Substitutions in a nanobody against an FMN-binding domain protein

The target was an FMN-binding domain protein from Fusobacteriaceae: MRKIDKIRRLGVVLFICSGIFTGFYEMATVLPEFKGKGQGFSGEVSVKVSMSGDEIKNIMVTSHGDTPEIAQMAIDNIIPEIIITQSIEVDDIGGATYTSRGIKEAVGNAIEKSKLL

The starting nanobody, numbered sequentially like the target, was: QVQLQESGGGLVQAGGSLRLSCKASGISFESLQTTWYRQAPGKERELVALITKHGKEGTVDSVKGRFTISRDNVQNTVYLEMNNLKPEDTAVYYCNALDKSTYKHYWGQGTQVTVSS

This is the structural model for those sequences.
């Protein structure tokens, strides 16, 4: 409980209950997020990438300008593949080529930012 | 006619090993992305391991270091090497092949893996 006790002293002068304490502990372990942008078919693709050191833990597409169904094809296939292989060097999804490229560019942009900080 | 057939499942004690096979006919794994999924009773199907047509592979965190996916293009077979098995690994394991250029999926019928304490 060493880090937790330190966080409790610094962050929570106003305790409410044990449920809030548990929530506060989980908040203290939130991974850093990095924003990235890329060019999709009809507009910009924006992502947030959660990192643990150099490891990609989560990728969320926060906005895109593409057709929802086409974007979802790319999201459903590209995101898990990047996370599992830990690489943006993945093939595009047929029928969603530009969205696939936009996602890869955005994730690469976010990862590059993580290395500068 | 494209067919995938899983084999190699069975009953094993915790700490044991199994090797699952997915043999394809009517199509070459060399042109496909192959994924192993598993589904425990009452649970959603979950991704376990992936190998791209270019040979890049990985696993989800829960089996990292214990499971390895590989492909033999001569035998037209994809393997899942499963070591240090745990009761939590008990599930039906499914082979999925994806042609990313056409967005077509092919599924096997599954093979049961049961890990006893």
């Amino acid at each position: 409980m060493r880090k937790i006790d330190k966080i409790r002293r610094l962050g929570v002068v106003l305790f409410i209950c044990s449920g809030i304490f548990t929530g506060f502990y989980e908040m203290a372990t939130v991974l850093p997020e990095f924003k990235g942008k890329g060019q999709g078919f009809s507009g910009e693709v924006s992502v947030k990438v959660s990192m643990s050191g150099d490891e990609i833990k989560n990728i969320m597409v926060t906005s895109h300008g593409d057709t929802p169904e086409i974007a979802q094809m790319a999201i459903d296939n590209i995101i898990p593949e990047i996370i599992i292989t830990q690489s943006i060097e993945v093939d595009d999804i047929g029928g969603a080529t530009y969205t696939s490229r936009g996602i890869k560019e955005a994730v690469g942009n976010a990862i590059e930012k993580s290395k500068l900080l | 006619q494209v067919q995938l057939q899983e084999s190699g499942g069975g009953l094993v004690q915790a700490g044991g090993s199994l090797r699952l096979s997915c043999k394809a006919s009517g199509i070459s794994f060399e042109s496909l992305q192959t994924t192993w999924y598993r589904q425990a009773p009452g649970k959603e199907r979950e991704l376990v391991a992936l190998i791209t047509k270019h040979g890049k592979e990985g696993t989800v965190d829960s089996v990292k270091g214990r499971f390895t996916i590989s492909r033999d293009n001569v035998q037209n077979t994809v393997y899942l090497e499963m070591n240090n098995l745990k009761p939590e690994d008990t599930a039906v394991y499914y082979c999925n092949a994806l042609d990313k250029s056409t967005y077509k999926h092919y599924w096997g019928q599954g093979t049961q893996v049961t890990v006893s304490s």

All structures and changes in binding described here were predicted by computation, and none was measured.

Mutant 1. L50N and K56N changed CDR2 of the starting design, the first parent. L50 lay against the target's helical E81 and I84, and K56 against its T85. The mutant was strongly disfavored by the calculation and could not be placed reliably on the target. Short, polar asparagines probably covered this helix poorly, though neither substitution could be blamed individually.

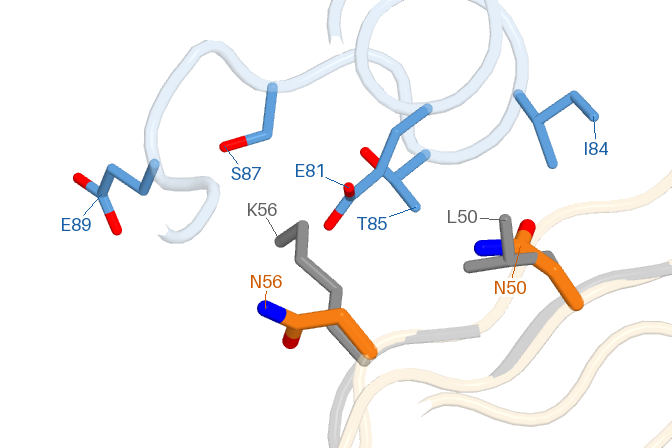
L50N and K56N laid onto the parent's pose near target E81, I84 and T85, with old side chains gray, new ones orange and target residues blue. Dashes in these pictures mark polar contacts in a single prediction; only those that persist from model to model count as bonds in the text.

Mutant 2. T52V altered a CDR2 residue that grazed target E81, and Y103F a CDR3 tyrosine that contacted target M73 and I93 and hydrogen-bonded to N77. Predicted binding was weaker. F103 kept the packing without the hydrogen bond, V52 skimmed target T85, E89 and V90, and binder Q33 engaged E81. Each substitution removed a hydroxyl, and either could have been responsible.

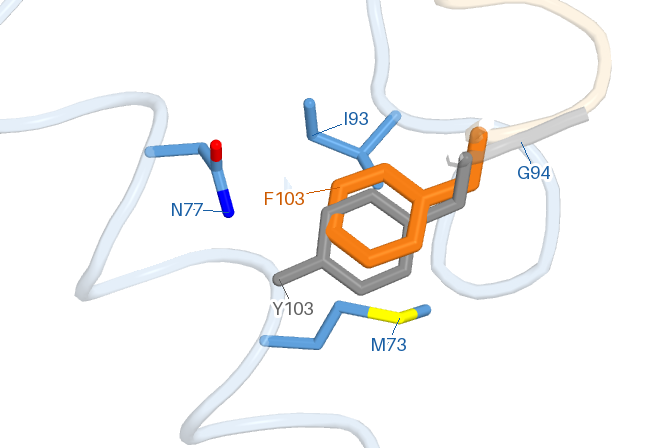
Y103F beside target M73, N77 and I93.

Mutant 3. K56M alone replaced the lysine resting on target T85. This mutant was predicted to bind more tightly and became the parent. M56 kept the T85 contact, and binder T52 settled against target E81. Methionine offers lysine's reach without its charge, which probably suited the threonine's methyl group.

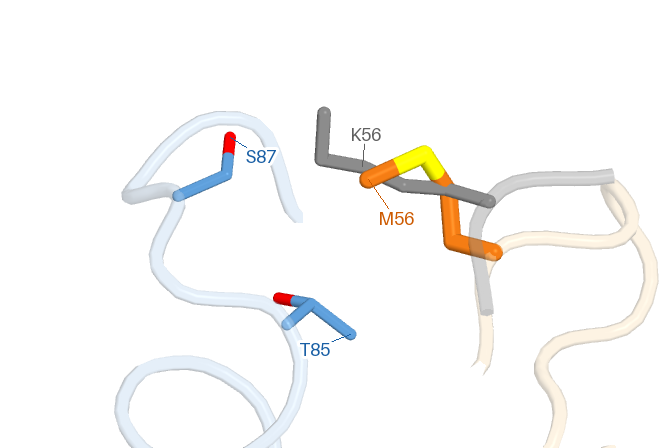
K56M near target T85 and S87.

Mutant 4. L50I swapped the leucine spanning target E81 and I84 for its isomer. The calculation disfavored it. I50 retained I84 but lost E81, suggesting that shape mattered as well as hydrophobicity: isoleucine branches closer to the backbone and fills space differently.

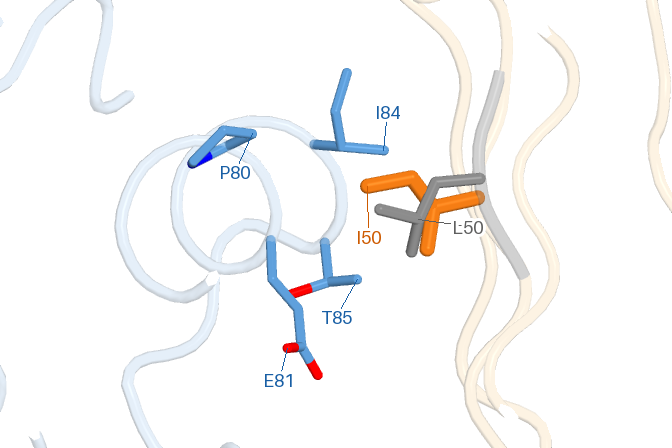
L50I facing target P80, E81, I84 and T85.

Mutant 5. S101I and Y103H both changed CDR3, where S101 brushed target G94 and Y103 touched M73, I93 and N77. Predicted binding was essentially unchanged, and the parent was retained. I101 remained peripheral, while H103 kept M73 and I93 without bonding to N77. That hydrogen bond therefore looked dispensable.

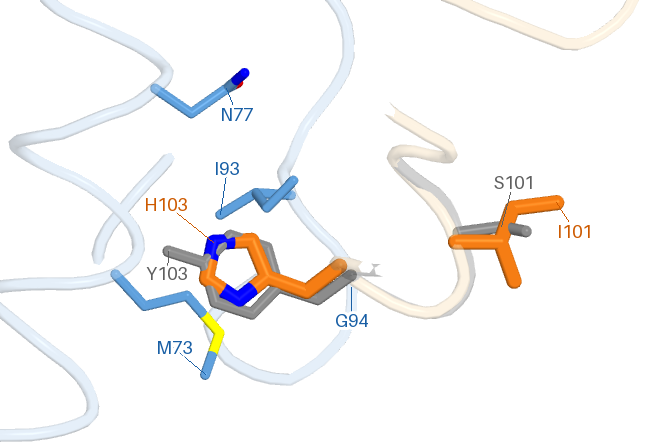
S101I and Y103H near target M73, N77, I93 and G94.

Mutant 6. G58Y put a large ring on a CDR2 glycine that only just reached target I84. The mutant was predicted to bind far more weakly, and no dependable complex emerged. There may have been no room beside the helix, or the nanobody may have needed glycine's backbone freedom.

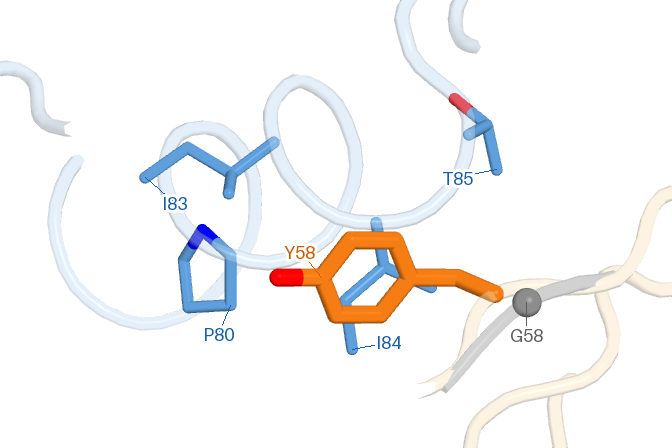
G58Y laid onto the parent's pose near target P80, I83, I84 and T85.

Mutant 7. Q33M replaced a CDR1 glutamine in faint contact with target E81. The calculation was indifferent, so the parent stayed. M33 leaned on E81, and binder L98 met target N77, but this added packing against polar residues apparently earned little.

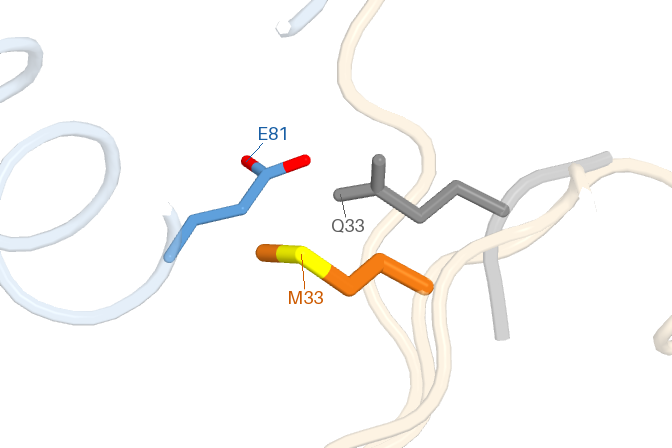
Q33M beside target E81.

Mutant 8. K53H in CDR2 and S101H in CDR3 replaced residues that only skirted target D91 and G94, respectively. The pair was heavily disfavored by the calculation, which found no convincing binding arrangement. Such marginal contacts did not explain so large an effect.

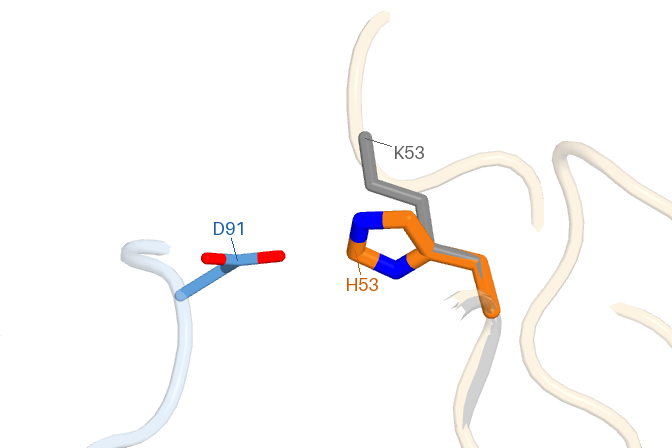
K53H laid onto the parent's pose near target D91.

Mutant 9. E57H changed a CDR2 glutamate at the fringe of target I84, and Y103N shortened the tyrosine touching target M73, I93 and N77. Tighter binding was predicted, and both substitutions entered the parent. H57 lightly touched I84 and T85. N103 kept M73 and I93 but not the N77 hydrogen bond, and binder L98 gained contact with I93. Removing a negative charge near an acidic target surface may have helped, although this mutant could not separate the substitutions.

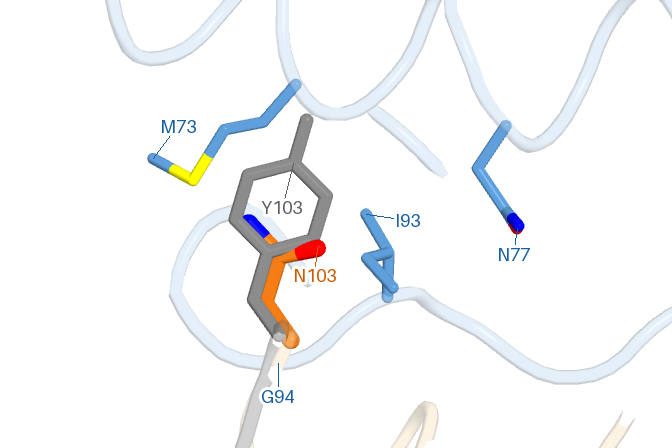
Y103N among target M73, N77, I93 and G94.

Mutant 10. H57S and T59I altered CDR2 residues that both grazed target I84, with H57 also near T85. The mutant was predicted to bind more weakly. S57 brushed only T85, and I59 remained marginal. Binder M56 reached target S87, but binder T52 lost its packing with E81, and framework K64 its salt bridge to target E55. The cost may thus have come indirectly, through a small shift of the interface.

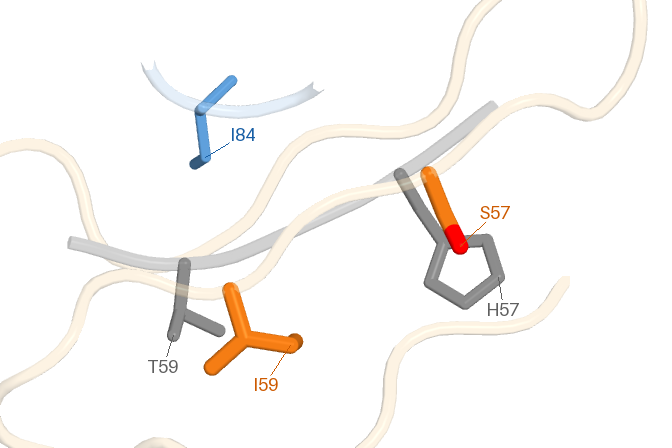
H57S and T59I near target I84.

Mutant 11. F29L changed a CDR1 residue with no persistent target contact, and T52N the threonine lying against target E81. The calculation favored this mutant, which became the parent. N52 hydrogen-bonded to E81, binder H54 gained packing with target D91, and L29 stayed off the interface. An amide is a good donor to a carboxylate, making T52N the likelier contributor, though an indirect effect of F29L remained possible.

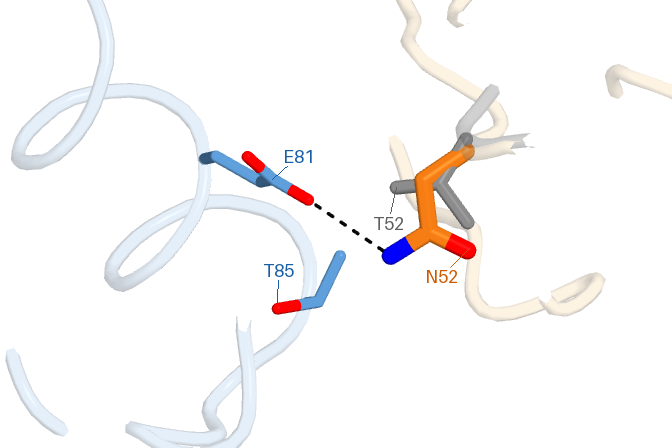
T52N near target E81 and T85.

Mutant 12. K53H and K100Q replaced two lysines. K53 by now formed a salt bridge with target D91. K100, in CDR3, formed one with E81, lay along target D91 and I93, and hydrogen-bonded to the backbones of D91 and G94. Binding was predicted to weaken. H53 and Q100 made hydrogen bonds in place of the salt bridges, and Q100 kept I93 and G94 but lost D91. These acidic residues probably preferred positively charged partners.

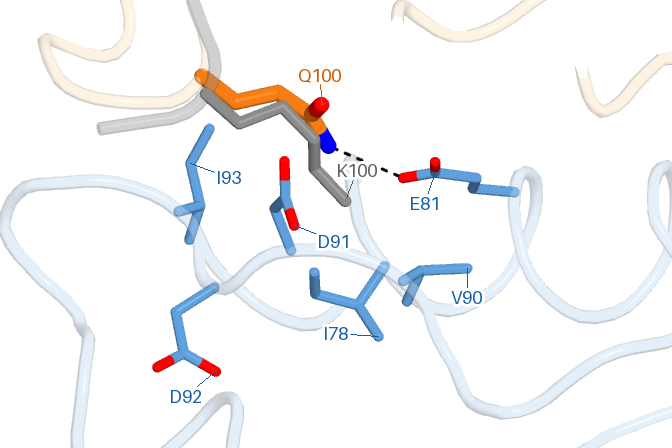
K100Q among target E81, D91, D92 and I93.

Mutant 13. K53R exchanged the lysine paired with target D91 for arginine. No appreciable change in binding was predicted, and lysine was kept. R53 preserved the salt bridge, so either long, positive side chain seemed adequate.

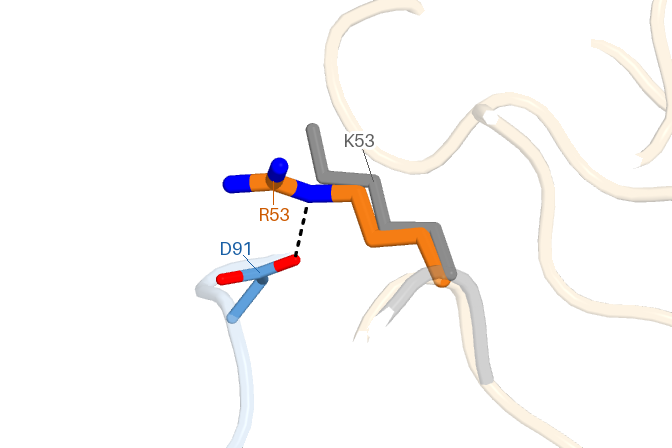
K53R beside target D91.

Mutant 14. H57Y enlarged the residue skimming target I84 and T85, while L98Q replaced the CDR3 leucine touching target I93. The calculation rated mutant and parent about equally, and neither substitution was adopted. Y57 stayed peripheral, Q98 traded I93 for a hydrogen bond to target N77, and binder N103 lost M73. The polar gain may have offset the lost packing.

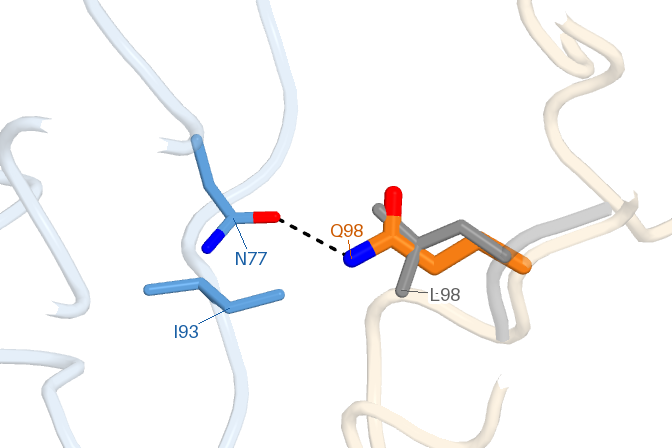
L98Q near target N77 and I93.

Mutant 15. N103Y restored tyrosine where asparagine contacted target M73 and I93. Predicted binding hardly moved, and N103 remained. Y103 recovered its hydrogen bond to target N77, but binder L98 lost I93. This near equivalence suggested that E57H had supplied the predicted gain in mutant 9, although the parent had changed since.

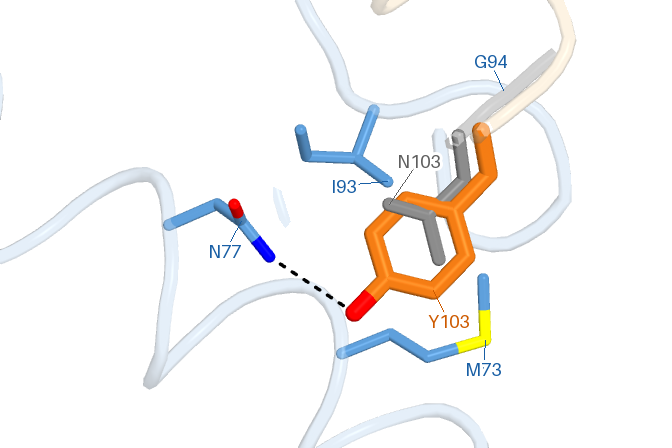
N103Y beside target M73, N77 and I93.

Mutant 16. M56K reversed the substitution over target T85, and K100P replaced the lysine linking target E81 with D91, I93 and G94. The combination was disfavored by the calculation. K56 gained target S87 and a salt bridge to E89, while binder N52 bonded to the E89 backbone. P100 still touched D91 and kept the G94 backbone bond, but lost E81, I93 and the hydrogen bond to D91; binder L98 also left I93. The new contacts apparently could not compensate, and K56 had already trailed methionine in mutant 3.

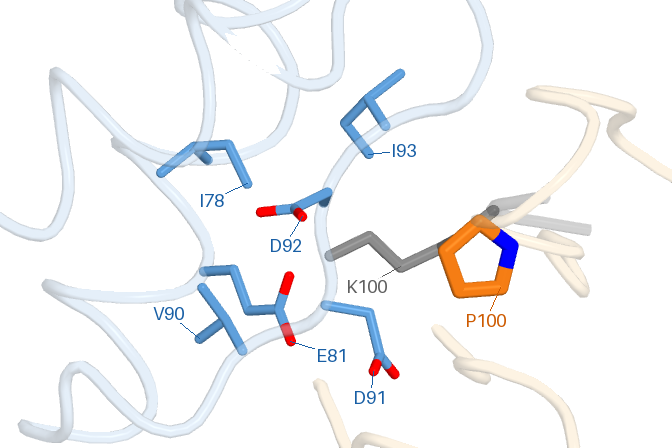
K100P among target E81, D91, D92 and I93.

Mutant 17. G58A added just a methyl group to the glycine bordering target I84. Much weaker binding was predicted. A58 pressed against target I84 and T85, and binder N103 and H105 hydrogen-bonded to target N77, so lost contacts did not account for the result. Together with G58Y, it suggested that this position needed glycine, for either close approach or backbone geometry.

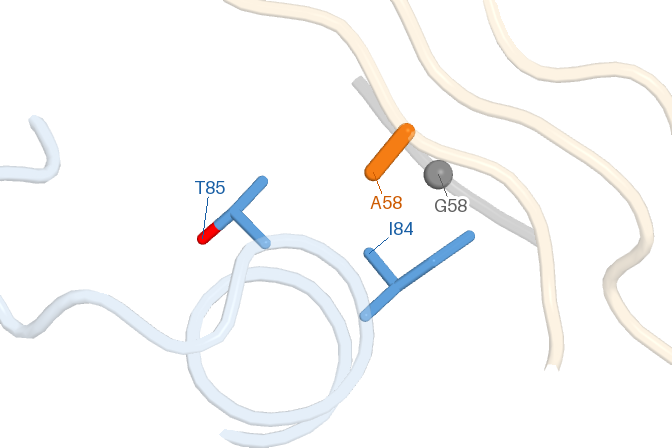
G58A against target I84 and T85.

The best design was mutant 11, carrying F29L, T52N, K56M, E57H and Y103N. It had a confidently modelled interface and was predicted to bind far more tightly than the starting nanobody. Its sequence was: QVQLQESGGGLVQAGGSLRLSCKASGISLESLQTTWYRQAPGKERELVALINKHGMHGTVDSVKGRFTISRDNVQNTVYLEMNNLKPEDTAVYYCNALDKSTNKHYWGQGTQVTVSS

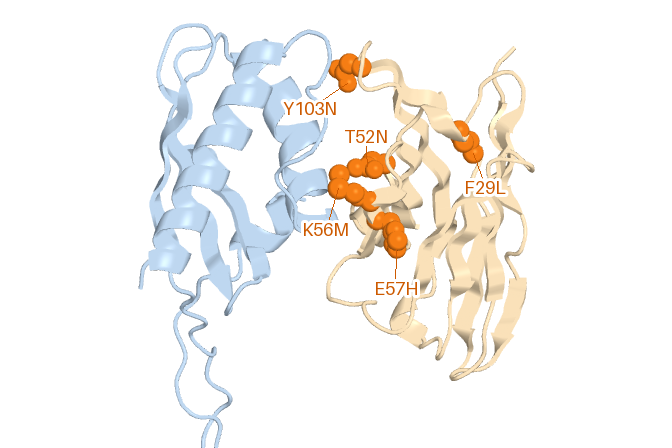
The final complex, with the target pale blue, the binder pale orange and side chains that differ from the start shown as orange spheres.

Overall, the predictions favored nonpolar cover for the target's helix: framework L47 and CDR2 L50 over I84, and M56 over T85. The target's acidic residues were best met by positive charges and hydrogen-bond donors. E81 paired with binder K100 and N52, and D91 with binder H54 and a lysine or arginine at 53. K100 also tied the binder to the target's loop from D91 to G94, although it was never replaced on its own. At the edge, framework D61 paired with target K57.

Target M73 and I93 accepted tyrosine, histidine or asparagine at binder position 103, with L98 also covering I93 in the best design, and hydrogen bonds to N77 brought no clear benefit. The predictions argued most clearly against replacing G58 or putting isoleucine at 50. With less certainty, because the substitutions came in pairs, they disfavored asparagines at 50 and 56, glutamate at 57, and loss of the positive charges at 53 and 100.